The starting design is a nanobody modelled against a mostly helical face of a YdhG-like domain-containing protein from Leifsonia. All structures and binding outcomes here come from computation rather than measurement.

Target sequence: MARGVEADTVEEYLDRIGEPFSAALRTVRDRIVELLPEAEQVISYRVPVFRYHGRGLIGLSATAKECSLLLMSPPAAAALDGTLSEGSFSGATLHFPPDAPLGVDTLRTIIAYRVAEAAR

Starting binder: QLQLVESGGGLVQAGGSLRLSCTASGSTFGAGWFRQGPGKEREFVAYIYVGIDKIMYADSVKGRFTISRDNAKNTLYLQMNSLKSEDTAVYYCAAVDANDPTVELVWGKGTRVTVSS

Modelled complex:
């Protein structure tokens, strides 16, 4: 369960969650920045969210036991389920352990899908 | 830098067919078609996700439009059948450059499709 972390910025959020989850989320956050440098990082629904052209595309969170990438699109999660080599879907959330942060290829696939889905 | 050139637009009667083409100057990680009708926002039509071999269609075109590609020619196609007046739009090709580390879409200039009754 993600505890109610009070944070106004993504960096503050990452500072306040515990290890080893903070380091894993920073690794994934940095990979997302490389893939989508125009995305704005905000806190939305009390978690880090990447916004692109005014839309929330993906988010990050952690519980006491695992890290999560939030796809913020049930149709995207359904389309991608069974196609990725790492992580486990539960609804629109892709779970991963903190000792195996999601790789660039997995993130590229997910984010490219979400960018195309949300393009106008 | 990737460049996309659309062709195949034109004037067609309702119920007719057109085939759009989009030639890319290099390899893509994903490519698709979007359209913008008069006075409307640009909207998704169809997309091929190369890395996972998935194809998506907007509900409004399912069963009427078919997206495909020819990897040898770096060309993307949109076969449009059973055209309706509401399909009138400028059709844009968009793709992710396979050689770009980012996943930002590159856009073509568009090709106009007009469906008359």
């Amino acid at each position: 369960m993600a505890r109610g972390v009070e944070a106004d910025t993504v960096e503050e959020y990452l500072d306040r969650i515990g290890e080893p989850f903070s380091a894993a989320l920073r690794t994934v956050r940095d990979r997302i920045v490389e893939l989508l440098p125009e995305a704005e990082q905000v806190i939305s629904y009390r978690v880090p969210v990447f916004r692109y052209h005014g839309r929330g595309l993906i988010g990050l969170s952690a519980t006491a036991k695992e890290c999560s990438l939030l796809l913020m699109s049930p149709p995207a999660a359904a389309a991608l389920d069974g196609t990725l080599s790492e992580g486990s879907f539960s609804g629109a959330t892709l779970h991963f352990p903190p000792d195996a942060p999601l790789g660039v290829d997995t993130l590229r696939t997910i984010i490219a899908y979400r960018v195309a889905e949300a393009a106008r | 830098q990737l460049q996309l050139v659309e062709s195949g637009g034109g004037l067609v009667q309702a119920g007719g067919s057109l085939r759009l083409s989009c030639t890319a100057s290099g390899s893509t990680f994903g490519a698709g078609w979007f359209r913008q009708g008069p006075g409307k926002e640009r909207e998704f039509v169809a997309y091929i996700y190369v890395g996972i071999d998935k194809i998506m269609y907007a509900d409004s075109v399912k069963g009427r439009f078919t997206i495909s590609r020819d990897n040898a020619k770096n060309t993307l196609y949109l076969q449009m059948n059973s055209l309706k007046s509401e399909d009138t739009a400028v059709y844009y090709c968009a793709a992710v450059d396979a050689n770009d580390p980012t996943v930002e879409l590159v856009w073509g200039k568009g090709t106009r499709v007009t469906v008359s009754s």

Numbering runs sequentially along each chain, not by an antibody scheme. The binder's Phe29, Phe34, Tyr47, Tyr49, Leu105 and Trp107 line the target from Arg108 to Ala119. Binder Val103 sits between that stretch and target Leu35, while binder Glu41 forms a salt bridge with target Arg120. Each mutant is made from the running best and compared with it.

Q: Binder Tyr49 touches target Tyr113 and Ala116, Lys54 touches target Ala79, and Glu104 lies against target Glu38 and Tyr52. What do Tyr49Ile, Lys54Ile and Glu104Gly do to the interaction?

A: They greatly loosen the predicted interaction. No reliable bound arrangement emerges, so contacts cannot show which substitution is responsible.

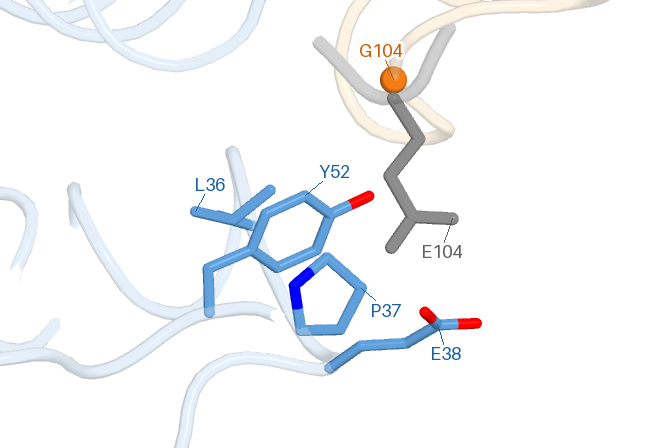
Glu104Gly overlaid on the earlier pose near target Glu38 and Tyr52, with the old side chain gray, the new residue orange and target residues blue. Dashes in these pictures mark polar contacts in a single prediction; the discussion ignores those that don't recur across predictions.

Q: Binder Met56 grazes target Tyr113, and Ala98 grazes target Arg108. Could Met56Trp and Ala98Lys give a tighter hold?

A: No, the predicted hold is far looser, with no dependable placement. Tryptophan's bulk or lysine's positive charge near the arginine could be to blame.

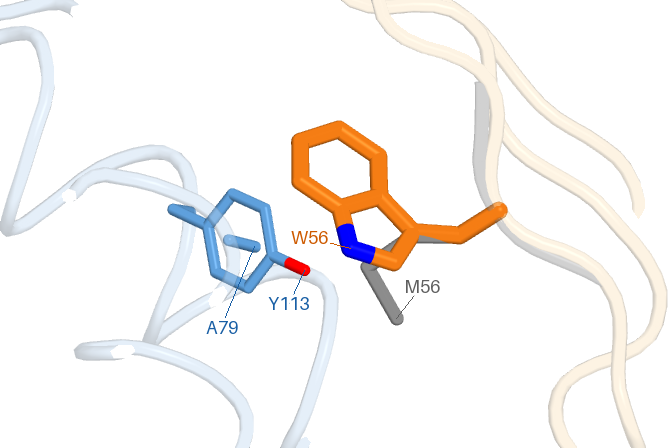
Met56Trp overlaid on the earlier pose beside target Ala79 and Tyr113.

Q: Binder Val103 shares a backbone hydrogen bond with target Leu35 and nestles among target Leu35, Arg108, Ile111 and Ala112. Should Val103Leu be avoided?

A: Yes, predicted binding drops sharply, and the binder's placement becomes uncertain. Leucine is also hydrophobic but reaches farther, probably too far for this niche.

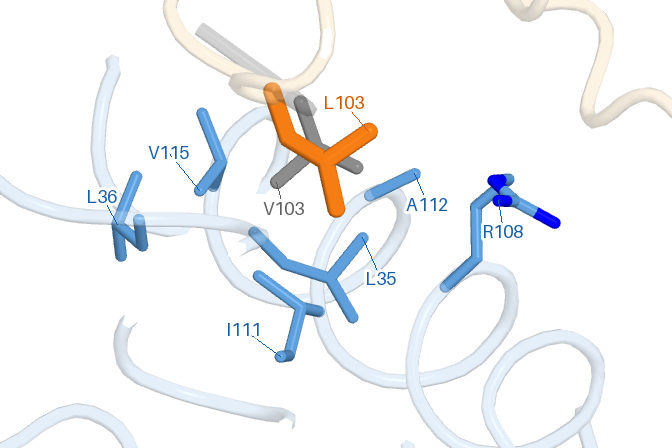
Val103Leu among target Leu35, Arg108, Ile111 and Ala112.

Q: Binder Glu104 meets target Tyr52 and the like-charged Glu38, while Leu105 rests on target Val115. What do Glu104Arg and Leu105Glu do to the interaction?

A: They loosen it severely in the model, leaving no convincing complex. Arginine should suit an acidic neighbour, so the likelier cost is placing glutamate against a hydrophobic valine, though neither is tested alone.

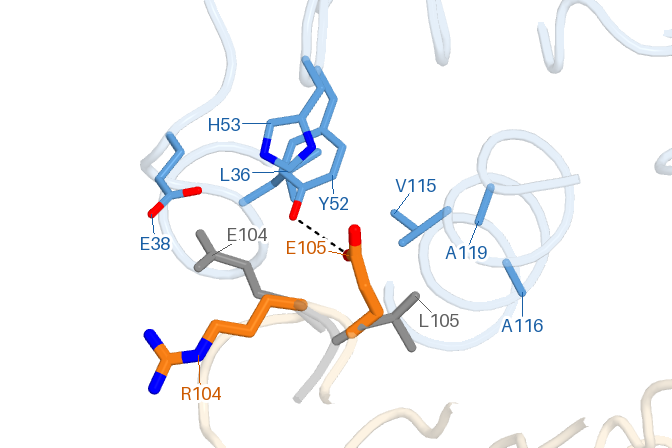
Glu104Arg and Leu105Glu near target Glu38, Tyr52 and Val115.

Q: Binder Asp100 makes a backbone hydrogen bond to target Arg108, Glu104 meets target Glu38 and Tyr52, and Leu105 meets target Val115. Should Asp100Lys, Glu104Ala and Leu105Phe together be avoided?

A: Yes, predicted binding drops. Lys100 keeps the bond, Ala104 only brushes target Tyr52, and Phe105 shifts to target Ala116. Binder Phe44 replaces Arg42 against target Arg120, and Thr102 leaves target Pro37, suggesting a less favorable seating.

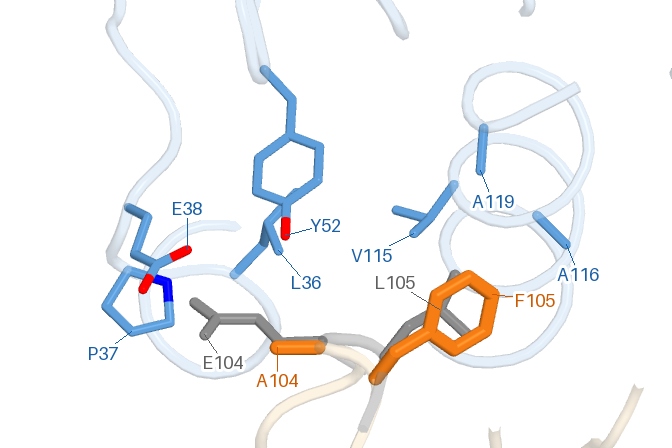
Glu104Ala and Leu105Phe near target Tyr52, Val115 and Ala116.

Q: Binder Tyr49 lies on target Tyr113 and Ala116, Asp100 bonds through its backbone to target Arg108, and Glu104 adjoins target Glu38. Should Tyr49Val, Asp100Ser and Glu104Lys together be avoided?

A: No, they boost predicted binding, and all three enter the running best. Val49 retains target Tyr113, Ser100 has no stable contact, Lys104 grazes target Glu38, and Val103 gains target Val115. Relief of charge repulsion may help, but earlier mutants also remove Glu104 and fare worse, so the credit stays with the combination.

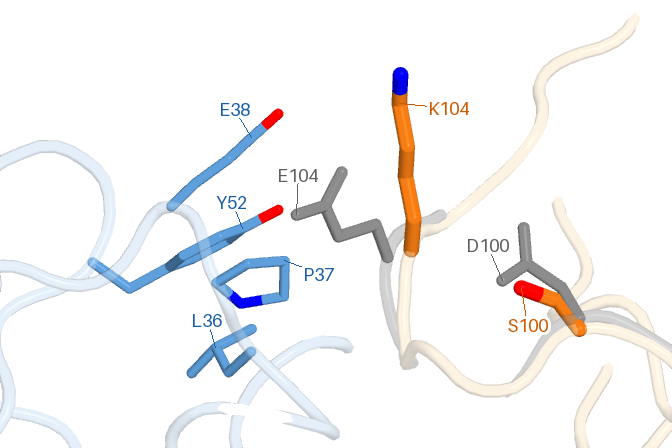
Glu104Lys and Asp100Ser, with target Pro37, Glu38 and Tyr52.

Q: Binder Lys54, Met56 and Leu105 rest on target Ala79, Tyr113 and Val115, respectively. What do Lys54Ser, Met56Tyr and Leu105Pro do to the interaction?

A: They greatly weaken the computed interaction, and no trustworthy pose remains. Proline may distort the binder's loop, although the other substitutions could contribute.

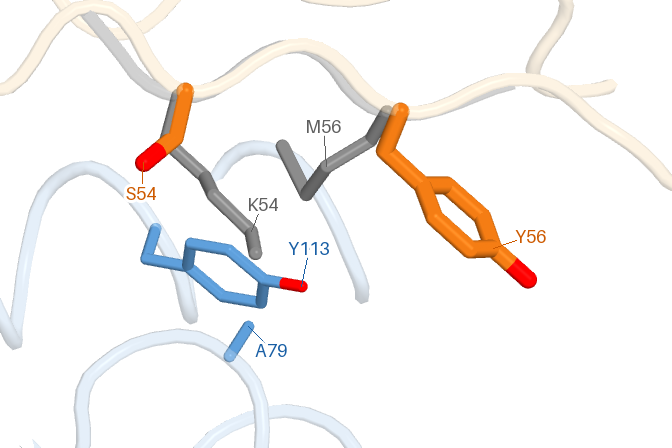
Met56Tyr and Lys54Ser overlaid on the earlier pose near target Ala79 and Tyr113.

Q: Binder Val103, still bonded to the backbone of target Leu35, now touches target Arg108, Ile111, Ala112 and Val115. Could Val103Leu tighten the hold in this setting?

A: No, the modelled hold is again far looser, without a settled placement. The repeat suggests a local limit on side-chain shape.

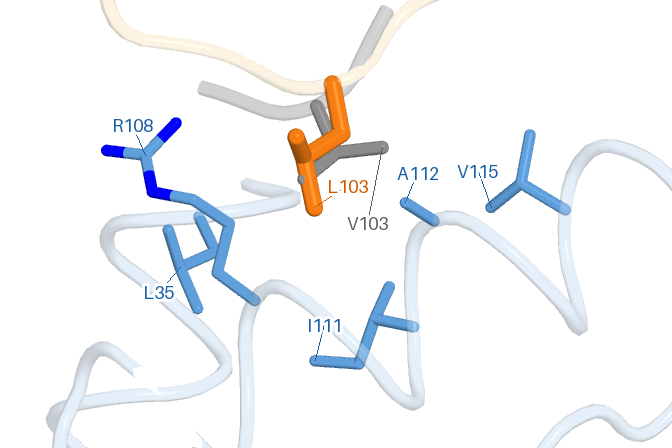
Val103Leu among target Leu35, Ile111, Ala112 and Val115.

Q: Binder Thr102 leans on target Pro37, and Val103 fills its niche beside target Leu35. Should Thr102Lys with Val103Gln be avoided?

A: Yes, predicted binding falls steeply, and the complex is poorly defined. A longer, polar glutamine plausibly fits the hydrophobic niche badly, but its effect cannot be separated from lysine's.

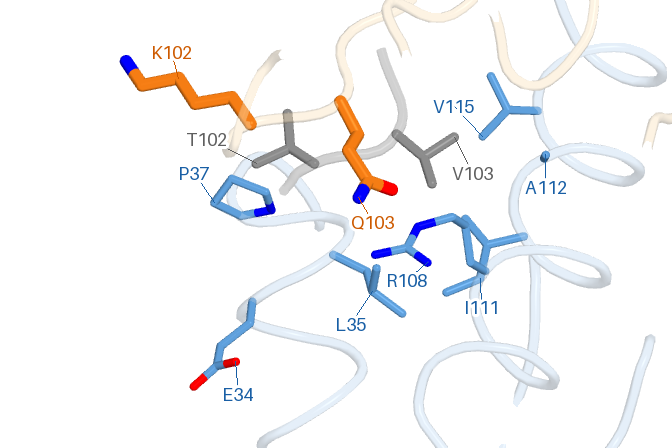
Val103Gln and Thr102Lys overlaid on the earlier pose near target Leu35, Pro37 and Ile111.

Q: Binder Phe29 covers target Arg108, Thr109 and Ala112, and Tyr47 touches target Ala116. What do Phe29Val and Tyr47Leu do to the interaction?

A: They loosen the predicted interaction. Val29 touches target Ala112 and Tyr113, Leu47 touches target Ala116 and Glu117, and Val103 loses target Arg108. The smaller side chains probably cover the helix less well than the rings.

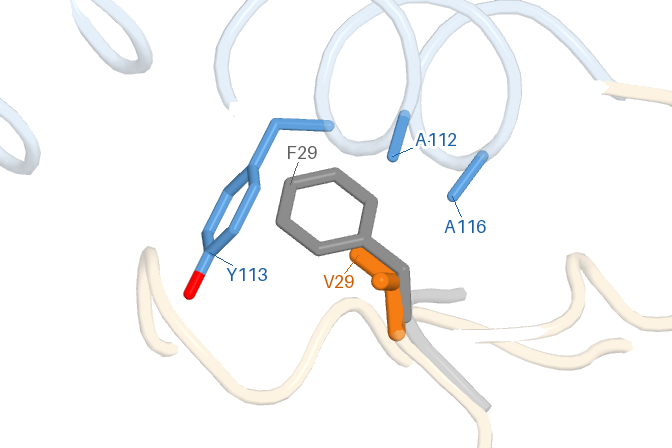
Phe29Val near target Ala112, Tyr113 and Ala116, with the old binder overlaid on the new pose.

Q: Binder Met56 lies against target Tyr113. Could Met56Tyr alone give a tighter hold?

A: No, the computed hold is looser, even though Tyr56 keeps target Tyr113 and adds Ala79. Flexible methionine may follow this surface better than a rigid ring.

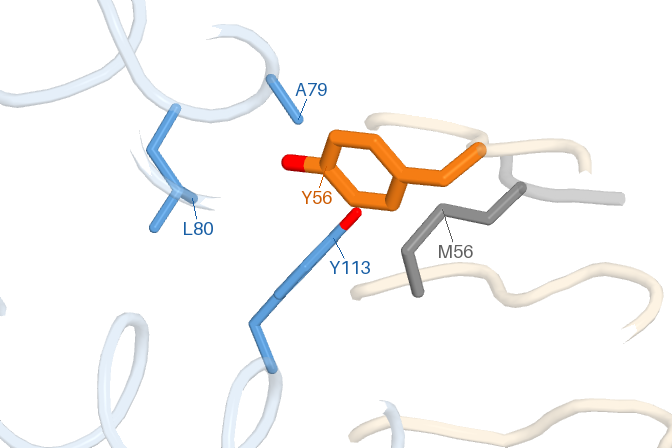
Met56Tyr beside target Ala79, Leu80 and Tyr113.

Q: Binder Met56 touches target Tyr113, and Thr102 touches target Pro37. Should Met56Tyr with Thr102Ser be avoided?

A: Yes, predicted binding drops sharply. Tyr56 hydrogen-bonds to target Tyr113 and Ser102 touches target Leu35 and Pro37, but Arg42 loses its bond to target Arg120 and Val103 loses target Arg108. The loss exceeds that of Met56Tyr alone, suggesting that threonine's methyl group matters here, perhaps by steadying the loop.

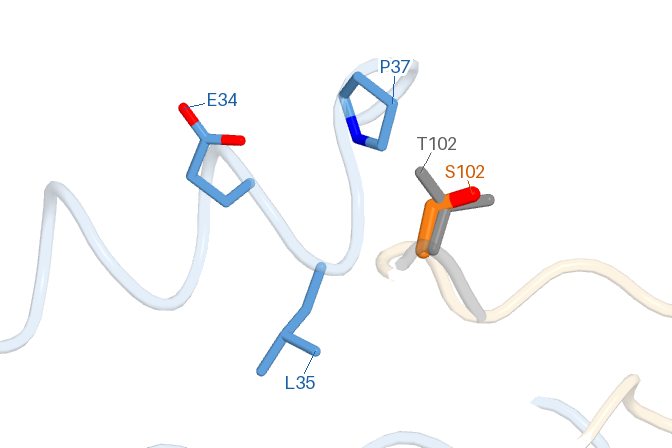
Thr102Ser beside target Glu34, Leu35 and Pro37.

Q: Binder Ile52 sits against target Thr83 and Thr109. What does Ile52Gln do to the interaction?

A: Nothing notable; the predicted interaction holds, and the running best keeps isoleucine. Gln52 hydrogen-bonds to target Thr83 and still touches Thr109. Binder Tyr47 gains target Ala112 and Tyr113, and Lys54 gains target Thr83. These gains may merely repay the cost of taking glutamine out of water.

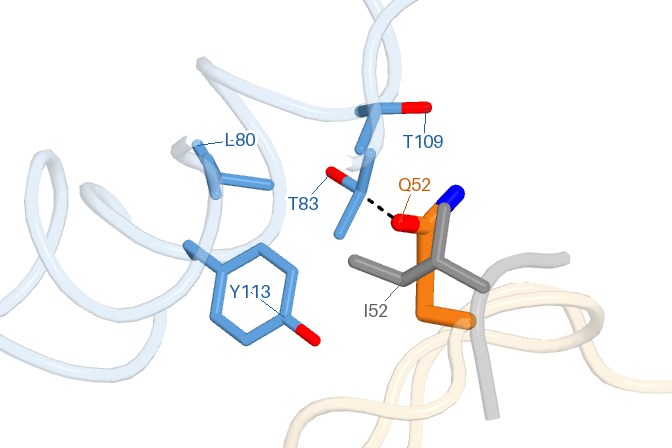
Ile52Gln near target Leu80, Thr83, Thr109 and Tyr113.

Q: Neither Ala31 nor Ile55 of the binder touches the target consistently. Could Ala31Ile and Ile55Thr give a tighter hold?

A: Yes, the predicted hold is tighter, and both are carried forward. Neither new residue makes a lasting target contact. Binder Met56 gains target Ala116, while Arg42 loses its bond to the backbone of target Arg120. These contacts do not readily explain the gain.

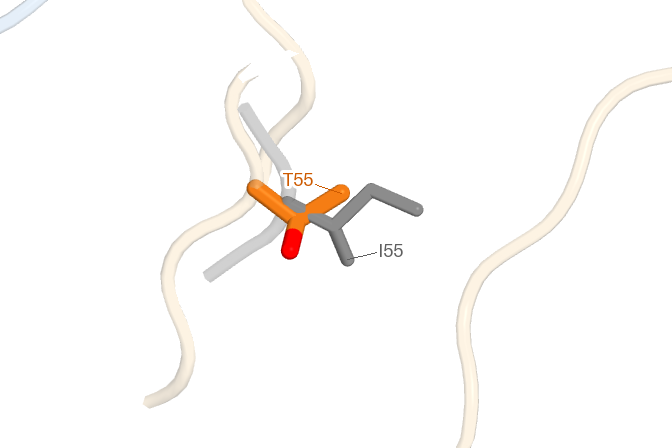
Ile55Thr, with no target residue close enough to be drawn.

Q: Binder Val49 rests on target Tyr113. Should Val49Gln be avoided?

A: No, it boosts predicted binding and joins the running best. Gln49 keeps target Tyr113 and reaches target Thr109 with a hydrogen bond, a likely benefit of its longer, polar side chain. Binder Phe44 gains target Glu117 and Tyr47 gains target Ala112 and Tyr113, while Ile52 gives up target Thr109 and Met56 gives up target Ala116.

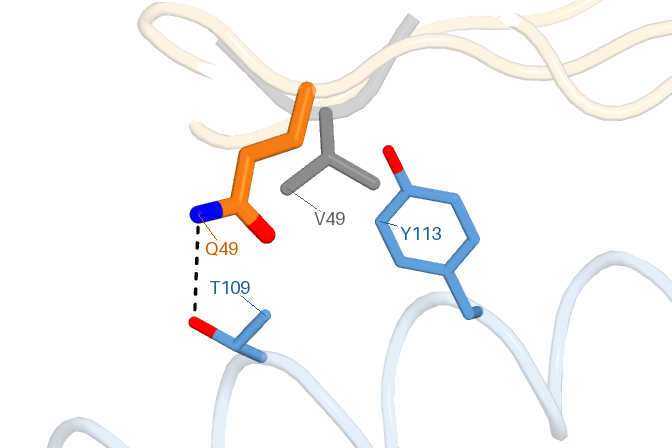
Val49Gln beside target Thr109 and Tyr113.

Q: Binder Phe29 covers target Arg108, Thr109 and Ala112; Met56 now meets target Pro75, Ala76, Tyr113 and Glu117; and Pro101 skims target Glu34, Leu35 and Arg108. What do Phe29Leu, Met56His and Pro101Glu do to the interaction?

A: They loosen it greatly in the model. Leu29 loses target Thr109, His56 keeps only target Pro75, and Glu101 skims the same residues as proline. Binder Val96 gains target Ala112, but Phe44 leaves target Glu117 and Glu41 loses salt bridges to target Arg55 and Arg120. Thinner packing and lost charge pairs probably share the blame.

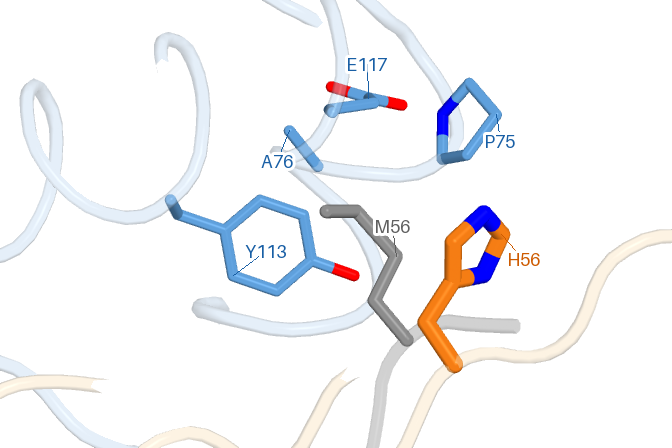
Met56His near target Pro75, Ala76, Tyr113 and Glu117.

Q: Binder Val103 pairs with the backbone of target Leu35 and touches target Ile111, Ala112 and Val115. Could Val103Trp give a tighter hold?

A: No, the expected hold is far looser, with no credible bound arrangement. As with leucine, the side chain is probably too large.

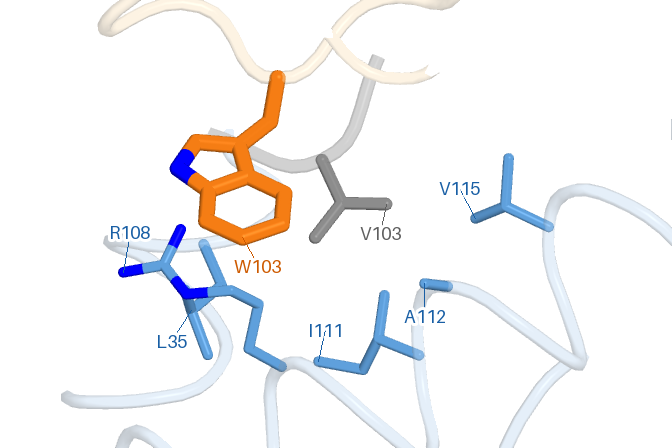
Val103Trp overlaid on the earlier pose among target Leu35, Ile111, Ala112 and Val115.

Q: Binder Lys54 touches target Ala79 and makes a backbone hydrogen bond to target Tyr113, while Leu105 rests on target Val115. Should Lys54Met with Leu105Ile be avoided?

A: Yes, predicted binding falls steeply. Met54 lies against target Tyr113 without that bond, and Ile105 keeps target Val115. Binder Glu41, Phe44 and Tyr47 lose target Arg55, Glu117 and Ala112, respectively, suggesting that these modest substitutions disturb the wider fit.

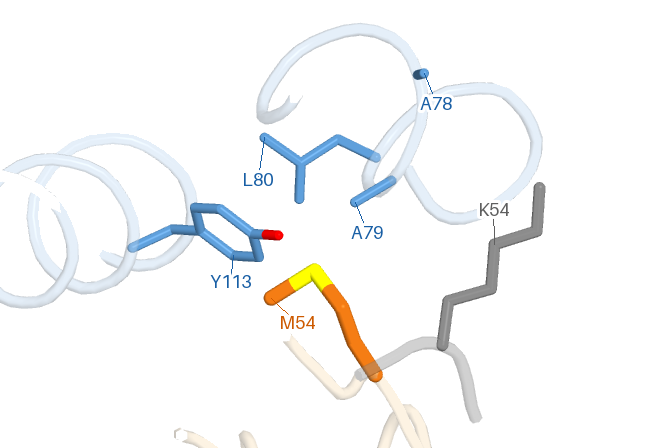
Lys54Met near target Ala79, Leu80 and Tyr113.

The overall best design carries Ala31Ile, Tyr49Gln, Ile55Thr, Asp100Ser and Glu104Lys, and is predicted to bind far better than the start, with a confidently modelled interface.

Final binder: QLQLVESGGGLVQAGGSLRLSCTASGSTFGIGWFRQGPGKEREFVAYIQVGIDKTMYADSVKGRFTISRDNAKNTLYLQMNSLKSEDTAVYYCAAVDANSPTVKLVWGKGTRVTVSS

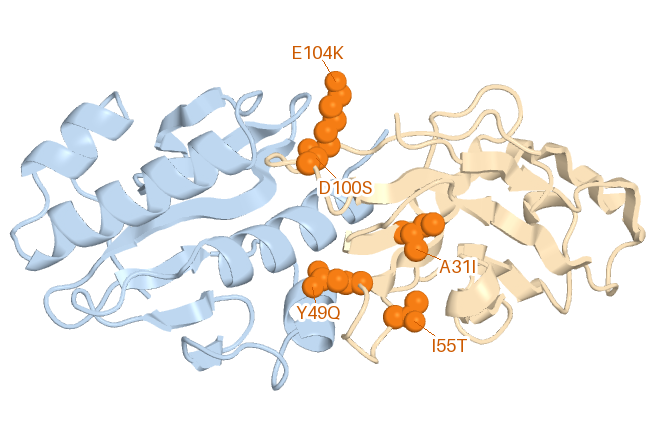
The whole final complex, with the target pale blue, the binder pale orange and side chains that differ from the start as orange spheres.

The predictions favor a binder that closely follows the target helix from Arg108 to Glu117. The clearest preference is compact, hydrophobic valine at binder position 103, with its backbone bonded to target Leu35. Around it they favor Thr102 against target Pro37, Leu105 against target Val115, aromatic rings at binder positions 29 and 47, and flexible methionine at 56. Of these supporting positions, only 56 is changed alone.

Among polar contacts, they favor binder Gln49 bonding to target Thr109 and Glu41 pairing with target Arg55 and Arg120. Binder position 52 accepts isoleucine or glutamine. The binder's Ile31, Thr55, Ser100 and Lys104 are supported only as parts of combinations. The predictions argue against larger side chains at binder position 103 and rings at 56 and, less certainly, against replacing Leu105 or trimming Phe29, Tyr47 or Thr102.